# Editing a nanobody against a RidA family protein

The starting design is a 121-residue nanobody (VHH) set against a RidA family protein from Amycolatopsis. All the complexes here are modeled, and the outcomes drawn from them are predictions, not measurements.

Target: MGSTATASYEVRSTGEFAFVGSPVPEPHAQSQSLAEEIRAAIAGVEAGLESAGCSLTDVVKATCYLAEDSYRGEFWGVWAQWFPADAHPVRLTLVAALPHNDRVRLELVAARS

Starting design: QVQLQESGGGLVQAGGSLRLSCAASGTISSINAMGWYRQAPGKEREFVAAILRDGTAYYADSVKGRFTISRDNAKNTVYLQMNSLKPEDTAVYYCAVSTRKDDSLLVIDYWGQGTQVTVSS

This is the structural model for those sequences.
């Protein structure tokens, strides 16, 4: 199963796990602040989790990609409001060139109960 | 337990300056990342600035060049110097602290109670 450029998320489930990616934020207006772009990316993966019967509290692993290191603070600020400390996933945040001037991309793994 | 005591808020005219302080105290001897968040009425709480234990600082785009974050590790105190204040900076400002060993604010262990900053035009 492949993703398409029109989806705000990619989802694949394997029974016990759901894999969700935020490959393209294009459904959202491009005039947003960095914080707004990050919120849109998280909302996209949340929708993908929901389609697989999961929520953010089911996320066990998160890989986060930022176009610039200087975005880390804004990323932390938005992220902390969505993921509670007592159910925080194992995470890695990397700086990488992203396509289409995207500033953030996310990949999540959730455990189905 | 860690207690956070914020100070320095108030009313100021546009173009003015304020300096916020947040002192951390309690039984936790190791504090890693510290930072400031703000929340205006009807808006989500948003990131303002963070400073890591090694002094590396991060800023929201909206405050870069106007705000400076600093810390005194001996006192476990973080400061936010806010210059060239605008009405858009009006918000409750919250101190945030991580005591986790990673060097980020991805998990915020403690929040302050907030201090009001009001910038009149």
């Amino acid at each position: 199963m492949g993703s398409t450029a029109t989806a705000s998320y990619e989802v694949r489930s394997t029974g016990e796990f759901a894999f969700v990616g935020s490959p393209v934020p294009e459904p959202h207006a491009q005039s947003q602040s960095l914080a707004e772009e990050i919120r849109a990316a998280i909302a996209g993966v949340e929708a993908g989790l929901e389609s697989a019967g999961c929520s953010l509290t089911d996320v066990v692993k998160a890989t986060c990609y930022l176009a610039e290191d200087s975005y880390r603070g804004e990323f932390w600020g938005v992220w902390a409001q969505w993921f509670p400390a007592d159910a925080h996933p194992v995470r890695l945040t990397l700086v990488a060139a992203l396509p289409h001037n995207d500033r953030v991309r996310l990949e999540l793994v959730a455990a189905r109960s | 337990q860690v207690q956070l005591q914020e100070s320095g808020g108030g009313l100021v005219q546009a173009g003015g300056s304020l300096r916020l302080s947040c002192a951390a105290s309690g039984t936790i001897s190791s504090i890693n990342a510290m930072g400031w968040y703000r929340q205006a009425p009807g808006k989500e709480r948003e990131f303002v600035a963070a400073i890591l234990r090694d002094g590396t600082a991060y800023y929201a785009d909206s405050v870069k060049g106007r705000f400076t974050i600093s810390r005194d590790n001996a006192k476990n105190t973080v400061y936010l110097q806010m210059n060239s204040l605008k009405p858009e900076d009006t918000a409750v400002y919250y101190c945030a602290v991580s005591t986790r060993k990673d060097d980020s604010l991805l998990v915020i262990d403690y929040w302050g109670q907030g201090t009001q900053v009001t910038v009149s035009s």

Numbering is sequential along each chain and follows no antibody scheme. Residues belong to the binder unless marked as the target's.

The nanobody gathers around W76, on a target helix. A50, L52 and Y58 of CDR2 meet this tryptophan, as do S104, L105 and L106 of CDR3. Framework residues Y37 and F47 cover nearby target G73, E74 and G77. Elsewhere in CDR3, D102 forms a salt bridge with R91 on a target strand, V107 lies against target loop residues A85 and H88, and I108 rests on target A80.

## 1. L105G

L105G scores above the starting design. The leucine lies against target W76, whereas the glycine has no lasting contact. The contacts do not explain the gain, though glycine may let CDR3 bend more comfortably. This mutant becomes the parent sequence, the design on which further edits are made and judged.

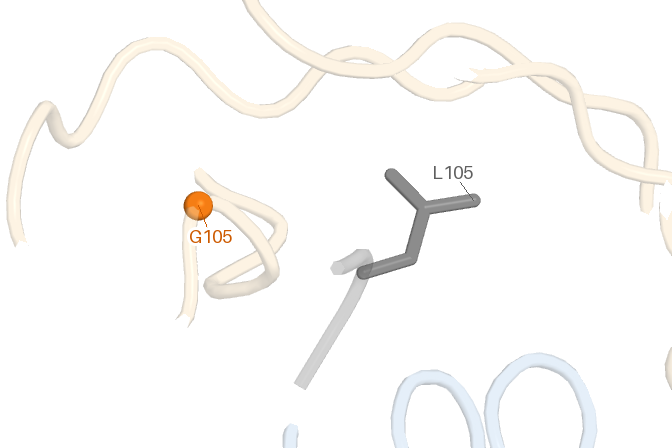
L105G, with the old binder laid onto the new pose, the old side chain gray and the new residue orange; target residues, blue in other close-ups, are too distant to draw. The close-ups each come from a single predicted structure, whose polar contacts are dashed; the text follows the consensus of the predictions, so the two can differ.

## 2. L52Q/V107E

L52Q/V107E is predicted to diminish binding. In CDR2, glutamine gives up the leucine's faint contact with target W76. In CDR3, E107 keeps the valine's contact with target H88 and adds hydrogen bonds to target W79 and H88 and a salt bridge to target R91. R100 loses its hydrogen bond to target A85. The new bonds may not repay the cost of taking polar groups out of water, but either edit could be responsible. Neither is kept.

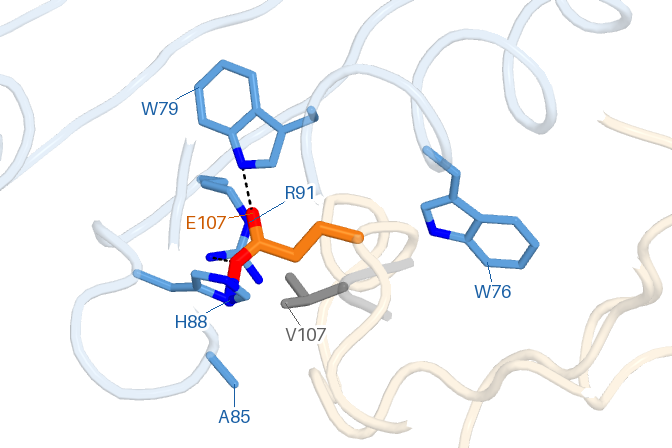
V107E with target W76, W79, A85, H88 and R91.

## 3. Y58D/S104G

Y58D/S104G underperforms the parent sequence in silico. The ring of Y58 rests on target R72 and W76, while the shorter aspartate only grazes target S70, R72 and G73. G104 gains a backbone hydrogen bond to target R72. Lost aromatic packing plausibly outweighs that gain, although the two edits are not separated.

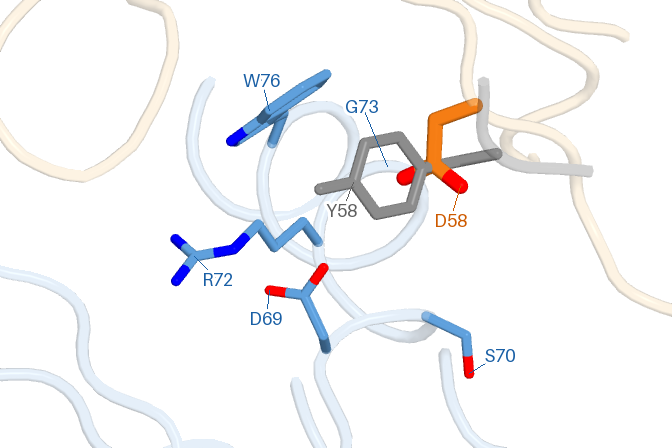
Y58D among target D69, S70, R72, G73 and W76.

## 4. L106K

With L106K, the nanobody is far less likely to bind, by the model. L106 sets its side chain against target W76 and hydrogen bonds through the backbone with target R91. Lysine holds neither contact, and the binder adopts a different pose. A positive charge probably suits this spot poorly, since it replaces a nonpolar contact and sits near an arginine.

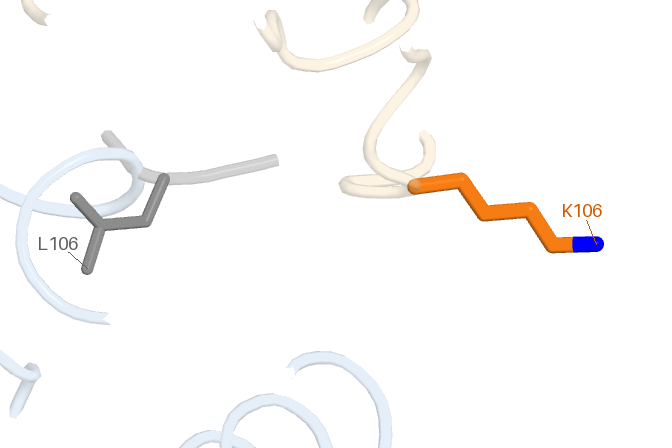
L106K, with the old binder laid onto the new pose and no target residue near enough to draw.

## 5. T99I/L106F

T99I/L106F scores about level with the parent sequence, which stays in place. Position 99 in CDR3 has no stable target contact as either residue. F106 does what the leucine does, meeting target W76 and keeping the backbone bond to target R91, so the two hydrophobic side chains appear interchangeable here.

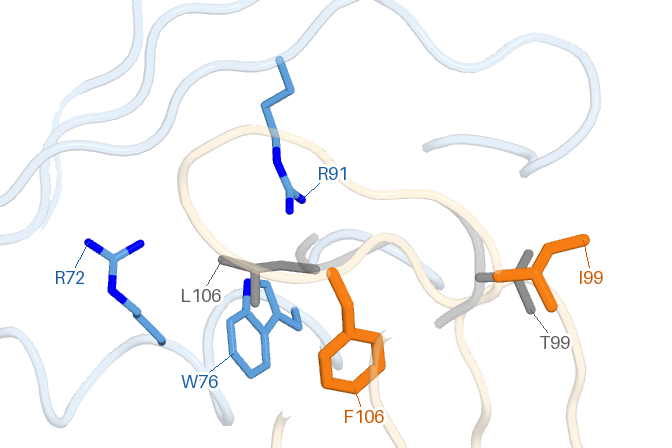
T99I/L106F with target R72, W76 and R91.

## 6. D102Y/L106F

D102Y/L106F is predicted to boost binding. D102, which only brushes target R91 in the parent sequence, becomes a tyrosine lightly touching target A85 and H88, and R100 gains packing against target A85. F106 again preserves the leucine's contacts. The level result of mutant 5 points toward the tyrosine as the useful edit, without isolating it. Both edits carry forward.

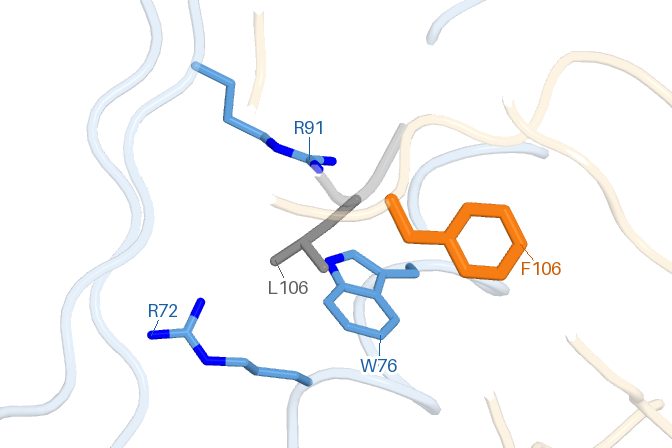
L106F beside target R72, W76 and R91.

## 7. A57T/K101D/F106G/D109V

A57T/K101D/F106G/D109V outperforms the parent sequence in silico. Positions 57 and 101 make no persistent target contact before or after, and V109 rests on target A85 as the aspartate does. G106 gives up the packing against target W76 but retains the backbone bond to target R91.

Unedited residues respond too. L52 settles against target W76, and D103 gains packing on target L92 and a hydrogen bond to the backbone of target T93, while E44 loses a salt bridge to target R39. Removing the phenyl ring may let CDR3 fit the target strand more closely, but no single edit can take the credit. All four enter the parent sequence.

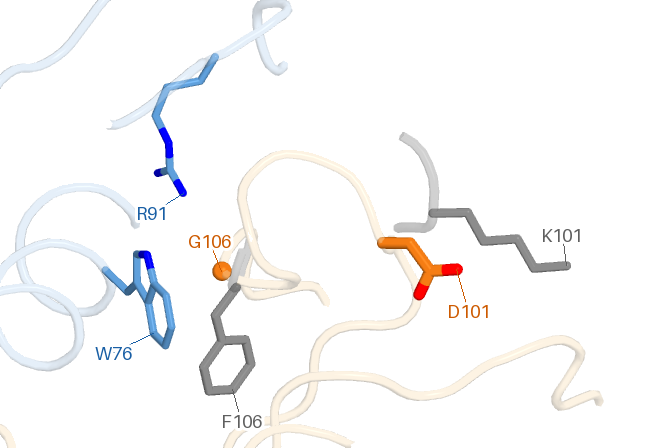
K101D/F106G with target W76 and R91.

## 8. Y102W

Y102W scores below the new parent sequence. Y102 now lies on target V90 and R91, whereas tryptophan packs against target W76 and makes a backbone hydrogen bond to target R91. Its neighbor D103 loses its hold on target R91 and L92 and pairs with target R72. The larger ring seems to draw this part of CDR3 out of its fit along the strand.

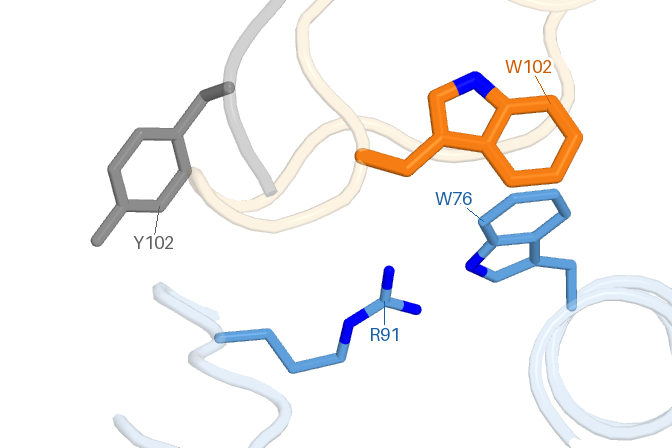
Y102W with target W76 and R91, the old binder laid onto the new pose.

## 9. G106L/I108V

G106L/I108V is predicted to diminish binding sharply. Leucine restores the contact between position 106 and target W76, while the shorter V108 loses that tryptophan and keeps only target A80. A50 replaces L52 against target W76, and D103 stops packing on target T93. The target may be better served by a side chain from position 108 than by one from 106, though the two effects cannot be separated.

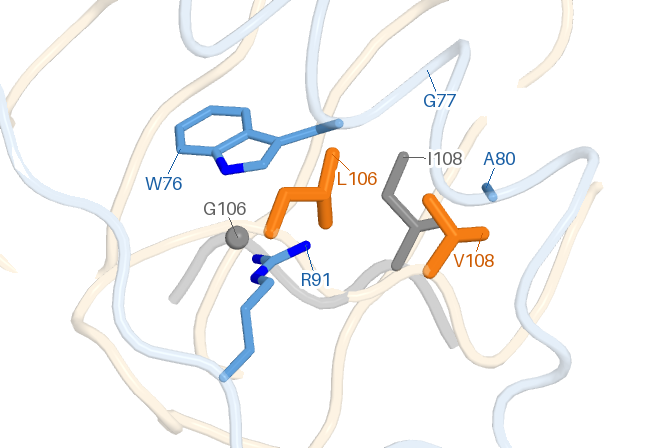
G106L/I108V with target W76, G77, A80 and R91.

## 10. Y102I/V109Y

By the model, Y102I/V109Y is much less likely to bind. Like the tryptophan before it, I102 moves its packing from the strand to target W76, and D103 loses contacts along target R91, L92 and T93. Y109 trades the valine's seat on target A85 for glancing contact with target W76 and A80. Since isoleucine is smaller than tyrosine, shape may matter more than bulk at 102.

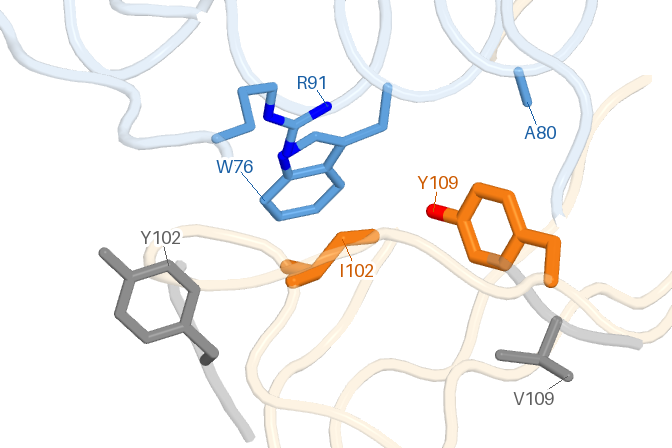
Y102I/V109Y with target W76, A80 and R91, the old binder laid onto the new pose.

## 11. D103A/G106S

In silico, D103A/G106S underperforms the parent sequence. D103 lies along target R91, L92 and T93, forming a salt bridge with the arginine and hydrogen bonds with the threonine's side chain and backbone. Alanine has no carboxylate to do this work. Neither A103 nor S106 keeps a stable contact, and the pose changes. Loss of the aspartate is a plausible cause, though the serine may contribute.

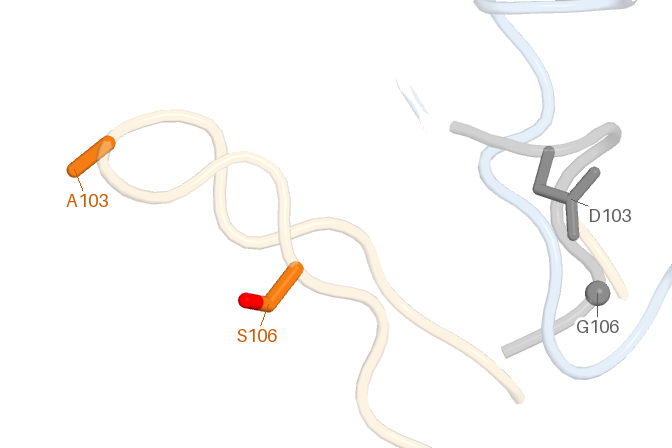
D103A/G106S, with the old binder laid onto the new pose and no target residue within drawing range.

## 12. R100K/G106P

R100K/G106P scores far below the parent sequence. Lysine drops the arginine's hydrogen bond to the backbone of target A85, and proline loses the backbone bond to target R91. D103 also lets go of target R91 and the backbone of target T93. Proline lacks an amide hydrogen and restricts backbone angles, so it is probably ill suited to a position that binds through its main chain.

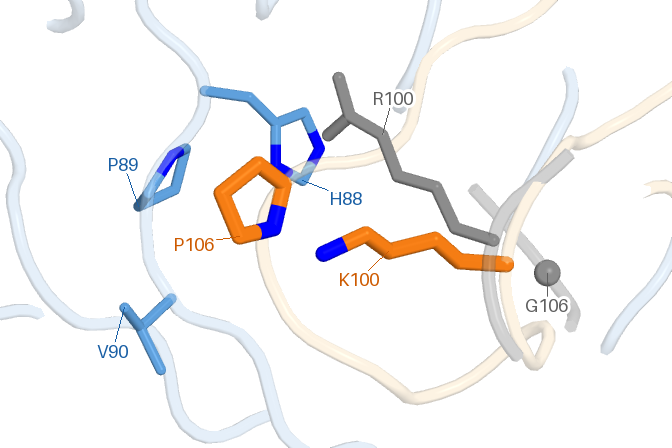
R100K/G106P with target H88, P89 and V90, the old binder laid onto the new pose.

## 13. A33V

A33V leaves predicted binding about unchanged. In CDR1, valine turns the alanine's marginal contact with target W76 into firmer packing, while I108 loses contact with target A80. More nonpolar surface on the tryptophan brings no net benefit here, and the edit is not kept.

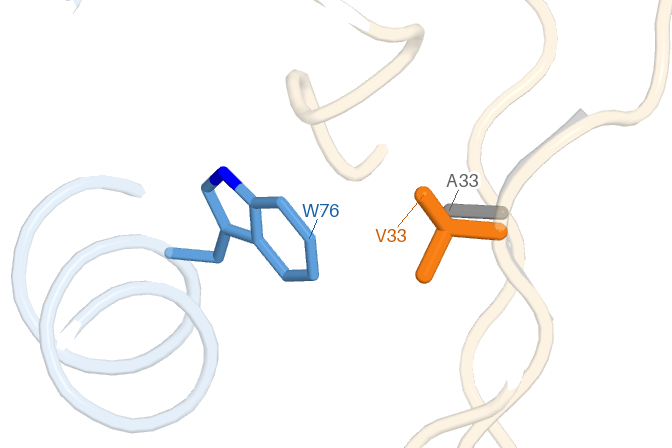
A33V next to target W76.

## 14. R53K/R100T/G106F/I108L

R53K/R100T/G106F/I108L underperforms by a wide margin in silico. Position 53 in CDR2 has no regular target contact either way, and T100 loses the bond to target A85. F106 packs against target W76, while L108 keeps that tryptophan but leaves target A80. As in mutant 9, a large side chain at 106 combined with an edit at 108 goes with a large drop, perhaps because the two compete for room.

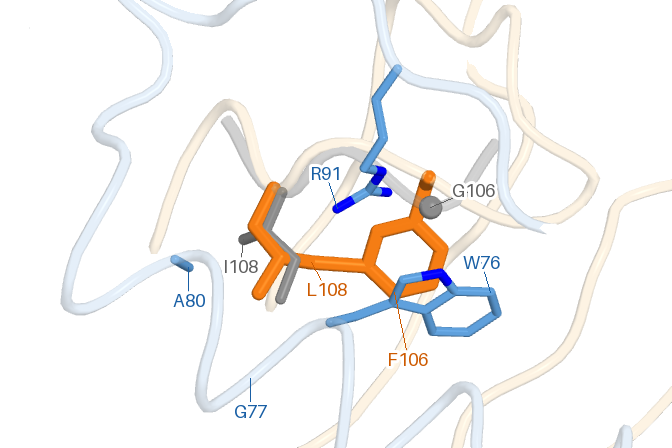
G106F/I108L with target W76, G77, A80 and R91.

## 15. R100S

R100S is about as likely to bind as the parent sequence, by the model, and is not carried forward. Serine loses the hydrogen bond to the backbone of target A85, and I108 slips off target A80. Both contacts therefore look dispensable, which suggests that the drops in mutants 12 and 14 arise mainly from edits at positions other than 100.

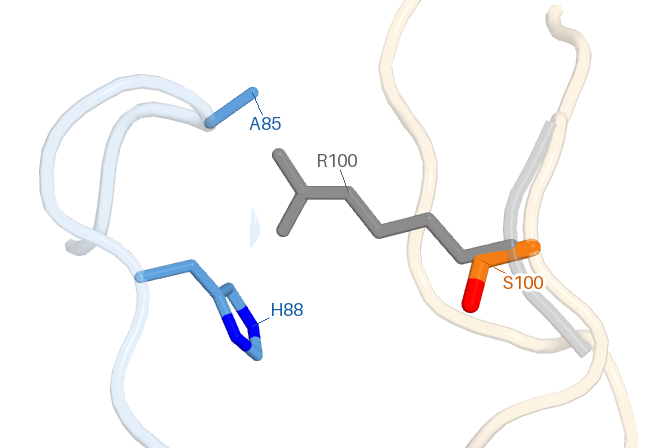
R100S with target A85 and H88.

## 16. Y102F/V107E

Y102F/V107E is predicted to diminish binding greatly. Phenylalanine lacks only the tyrosine's hydroxyl, yet it keeps no steady hold on the target. E107 replaces the valine's packing on target H88 with a backbone hydrogen bond and forms a salt bridge with target R91, as D103 loses its own. The pose shifts and Y58 leaves target W76. Both mutants containing V107E gain this salt bridge and still fall behind, so a nonpolar residue may suit 107 better.

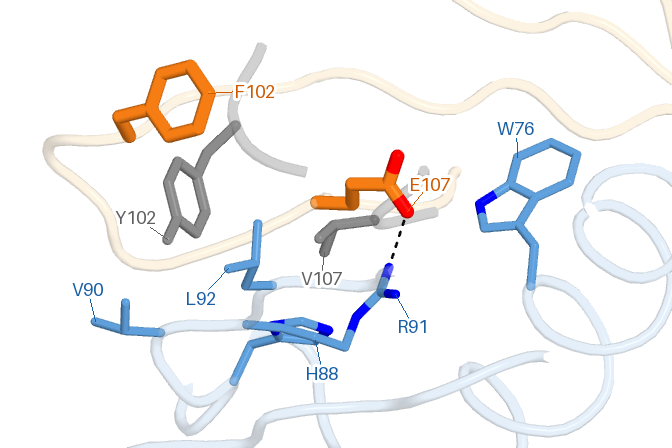
Y102F/V107E with target W76, H88, V90, R91 and L92.

## 17. A33L/Y58H/S104F/G106L

A33L/Y58H/S104F/G106L scores far below the parent sequence. L33 and L106 both press on target W76, and F104 reaches target V90 and L92. H58 stays on target R72 and W76 but lacks the tyrosine's hydrogen bond to target D69. Meanwhile L52 loses target W76 and D103 loses target R91. The added bulk appears to displace contacts worth more than those it creates.

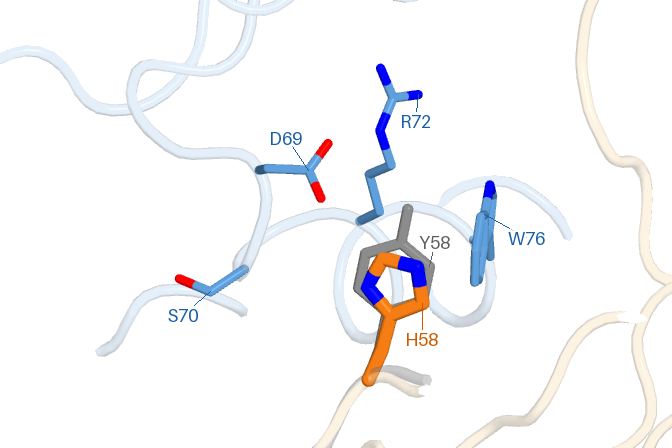
Y58H with target D69, S70, R72 and W76.

## 18. Y102D/S104G/G105F/I108L

The model finds Y102D/S104G/G105F/I108L far less likely to bind. D102 and F105 merely skim the target strand, G104 has no lasting contact, and L108 leaves target W76 and A80 to graze target A85. Y37, L52 and D103 lose contacts as well. The interface loosens broadly, and the cause cannot be assigned to one edit.

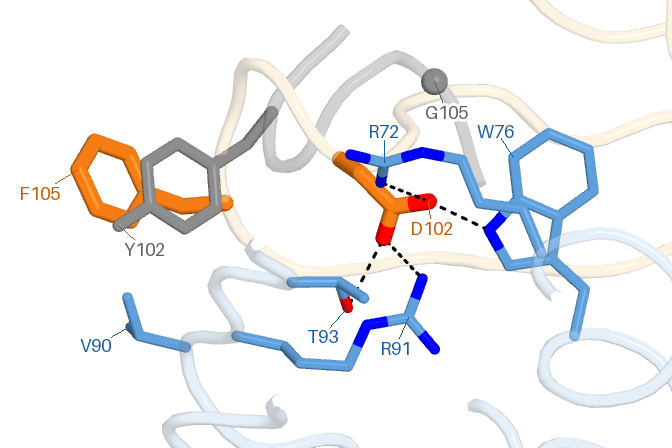
Y102D/G105F with target R72, W76, V90, R91 and T93, the old binder laid onto the new pose.

## 19. L52N

L52N underperforms severely in silico. Leucine supplies a nonpolar surface against target W76, and with asparagine the model cannot place the binder reliably, so there are no new contacts to interpret. Together with the decline of the mutant containing L52Q, this suggests that a polar amide is a poor substitute for leucine beside the indole ring.

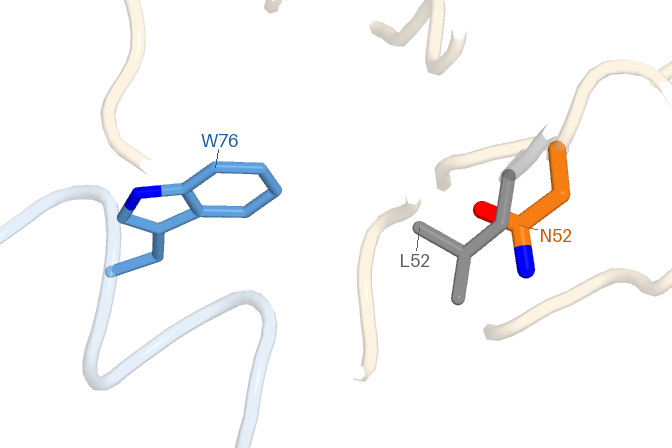
L52N beside target W76.

## What the target wants from a binder

The best design is mutant 7, which scores far above the start and differs from it by A57T/K101D/D102Y/L105G/L106G/D109V.

Final design: QVQLQESGGGLVQAGGSLRLSCAASGTISSINAMGWYRQAPGKEREFVAAILRDGTTYYADSVKGRFTISRDNAKNTVYLQMNSLKPEDTAVYYCAVSTRDYDSGGVIVYWGQGTQVTVSS

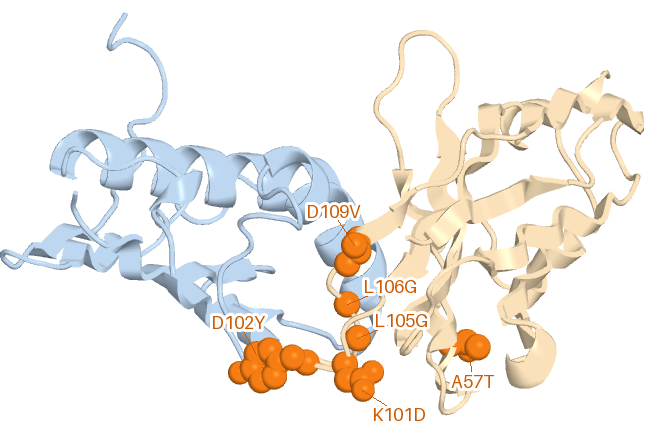
The final complex, with the target pale blue, the binder pale orange and the side chains that differ from the start as orange spheres.

The final interface is confidently predicted and has two centers. The first is the helix around target W76, where the predictions favor nonpolar L52 and I108, along with Y58, whose ring covers target R72 and W76 and which also hydrogen bonds to target D69. Framework residues Y37 and F47 lie over the helix's glycines, though no edit tests them.

The second is the target strand from V90 to T93. Here the predictions favor tyrosine at 102 for packing and aspartate at 103 to pair with target R91 and hydrogen bond to target T93. They also favor glycine at 105 and, in the final loop, at 106, where the backbone supplies the bond to target R91. Valines at 107 and 109 cover target H88 and A85, while position 100 tolerates serine and position 33 tolerates valine.

The predictions disfavor polar amides at 52 and lysine at 106. With less certainty, because the edits come in groups, they also disfavor proline or renewed bulk at 106, glutamate at 107 and replacements for Y58 or I108. Above all, they favor preserving the fit of L52 on the tryptophan and of Y102 and D103 along the strand over adding new contacts at their expense.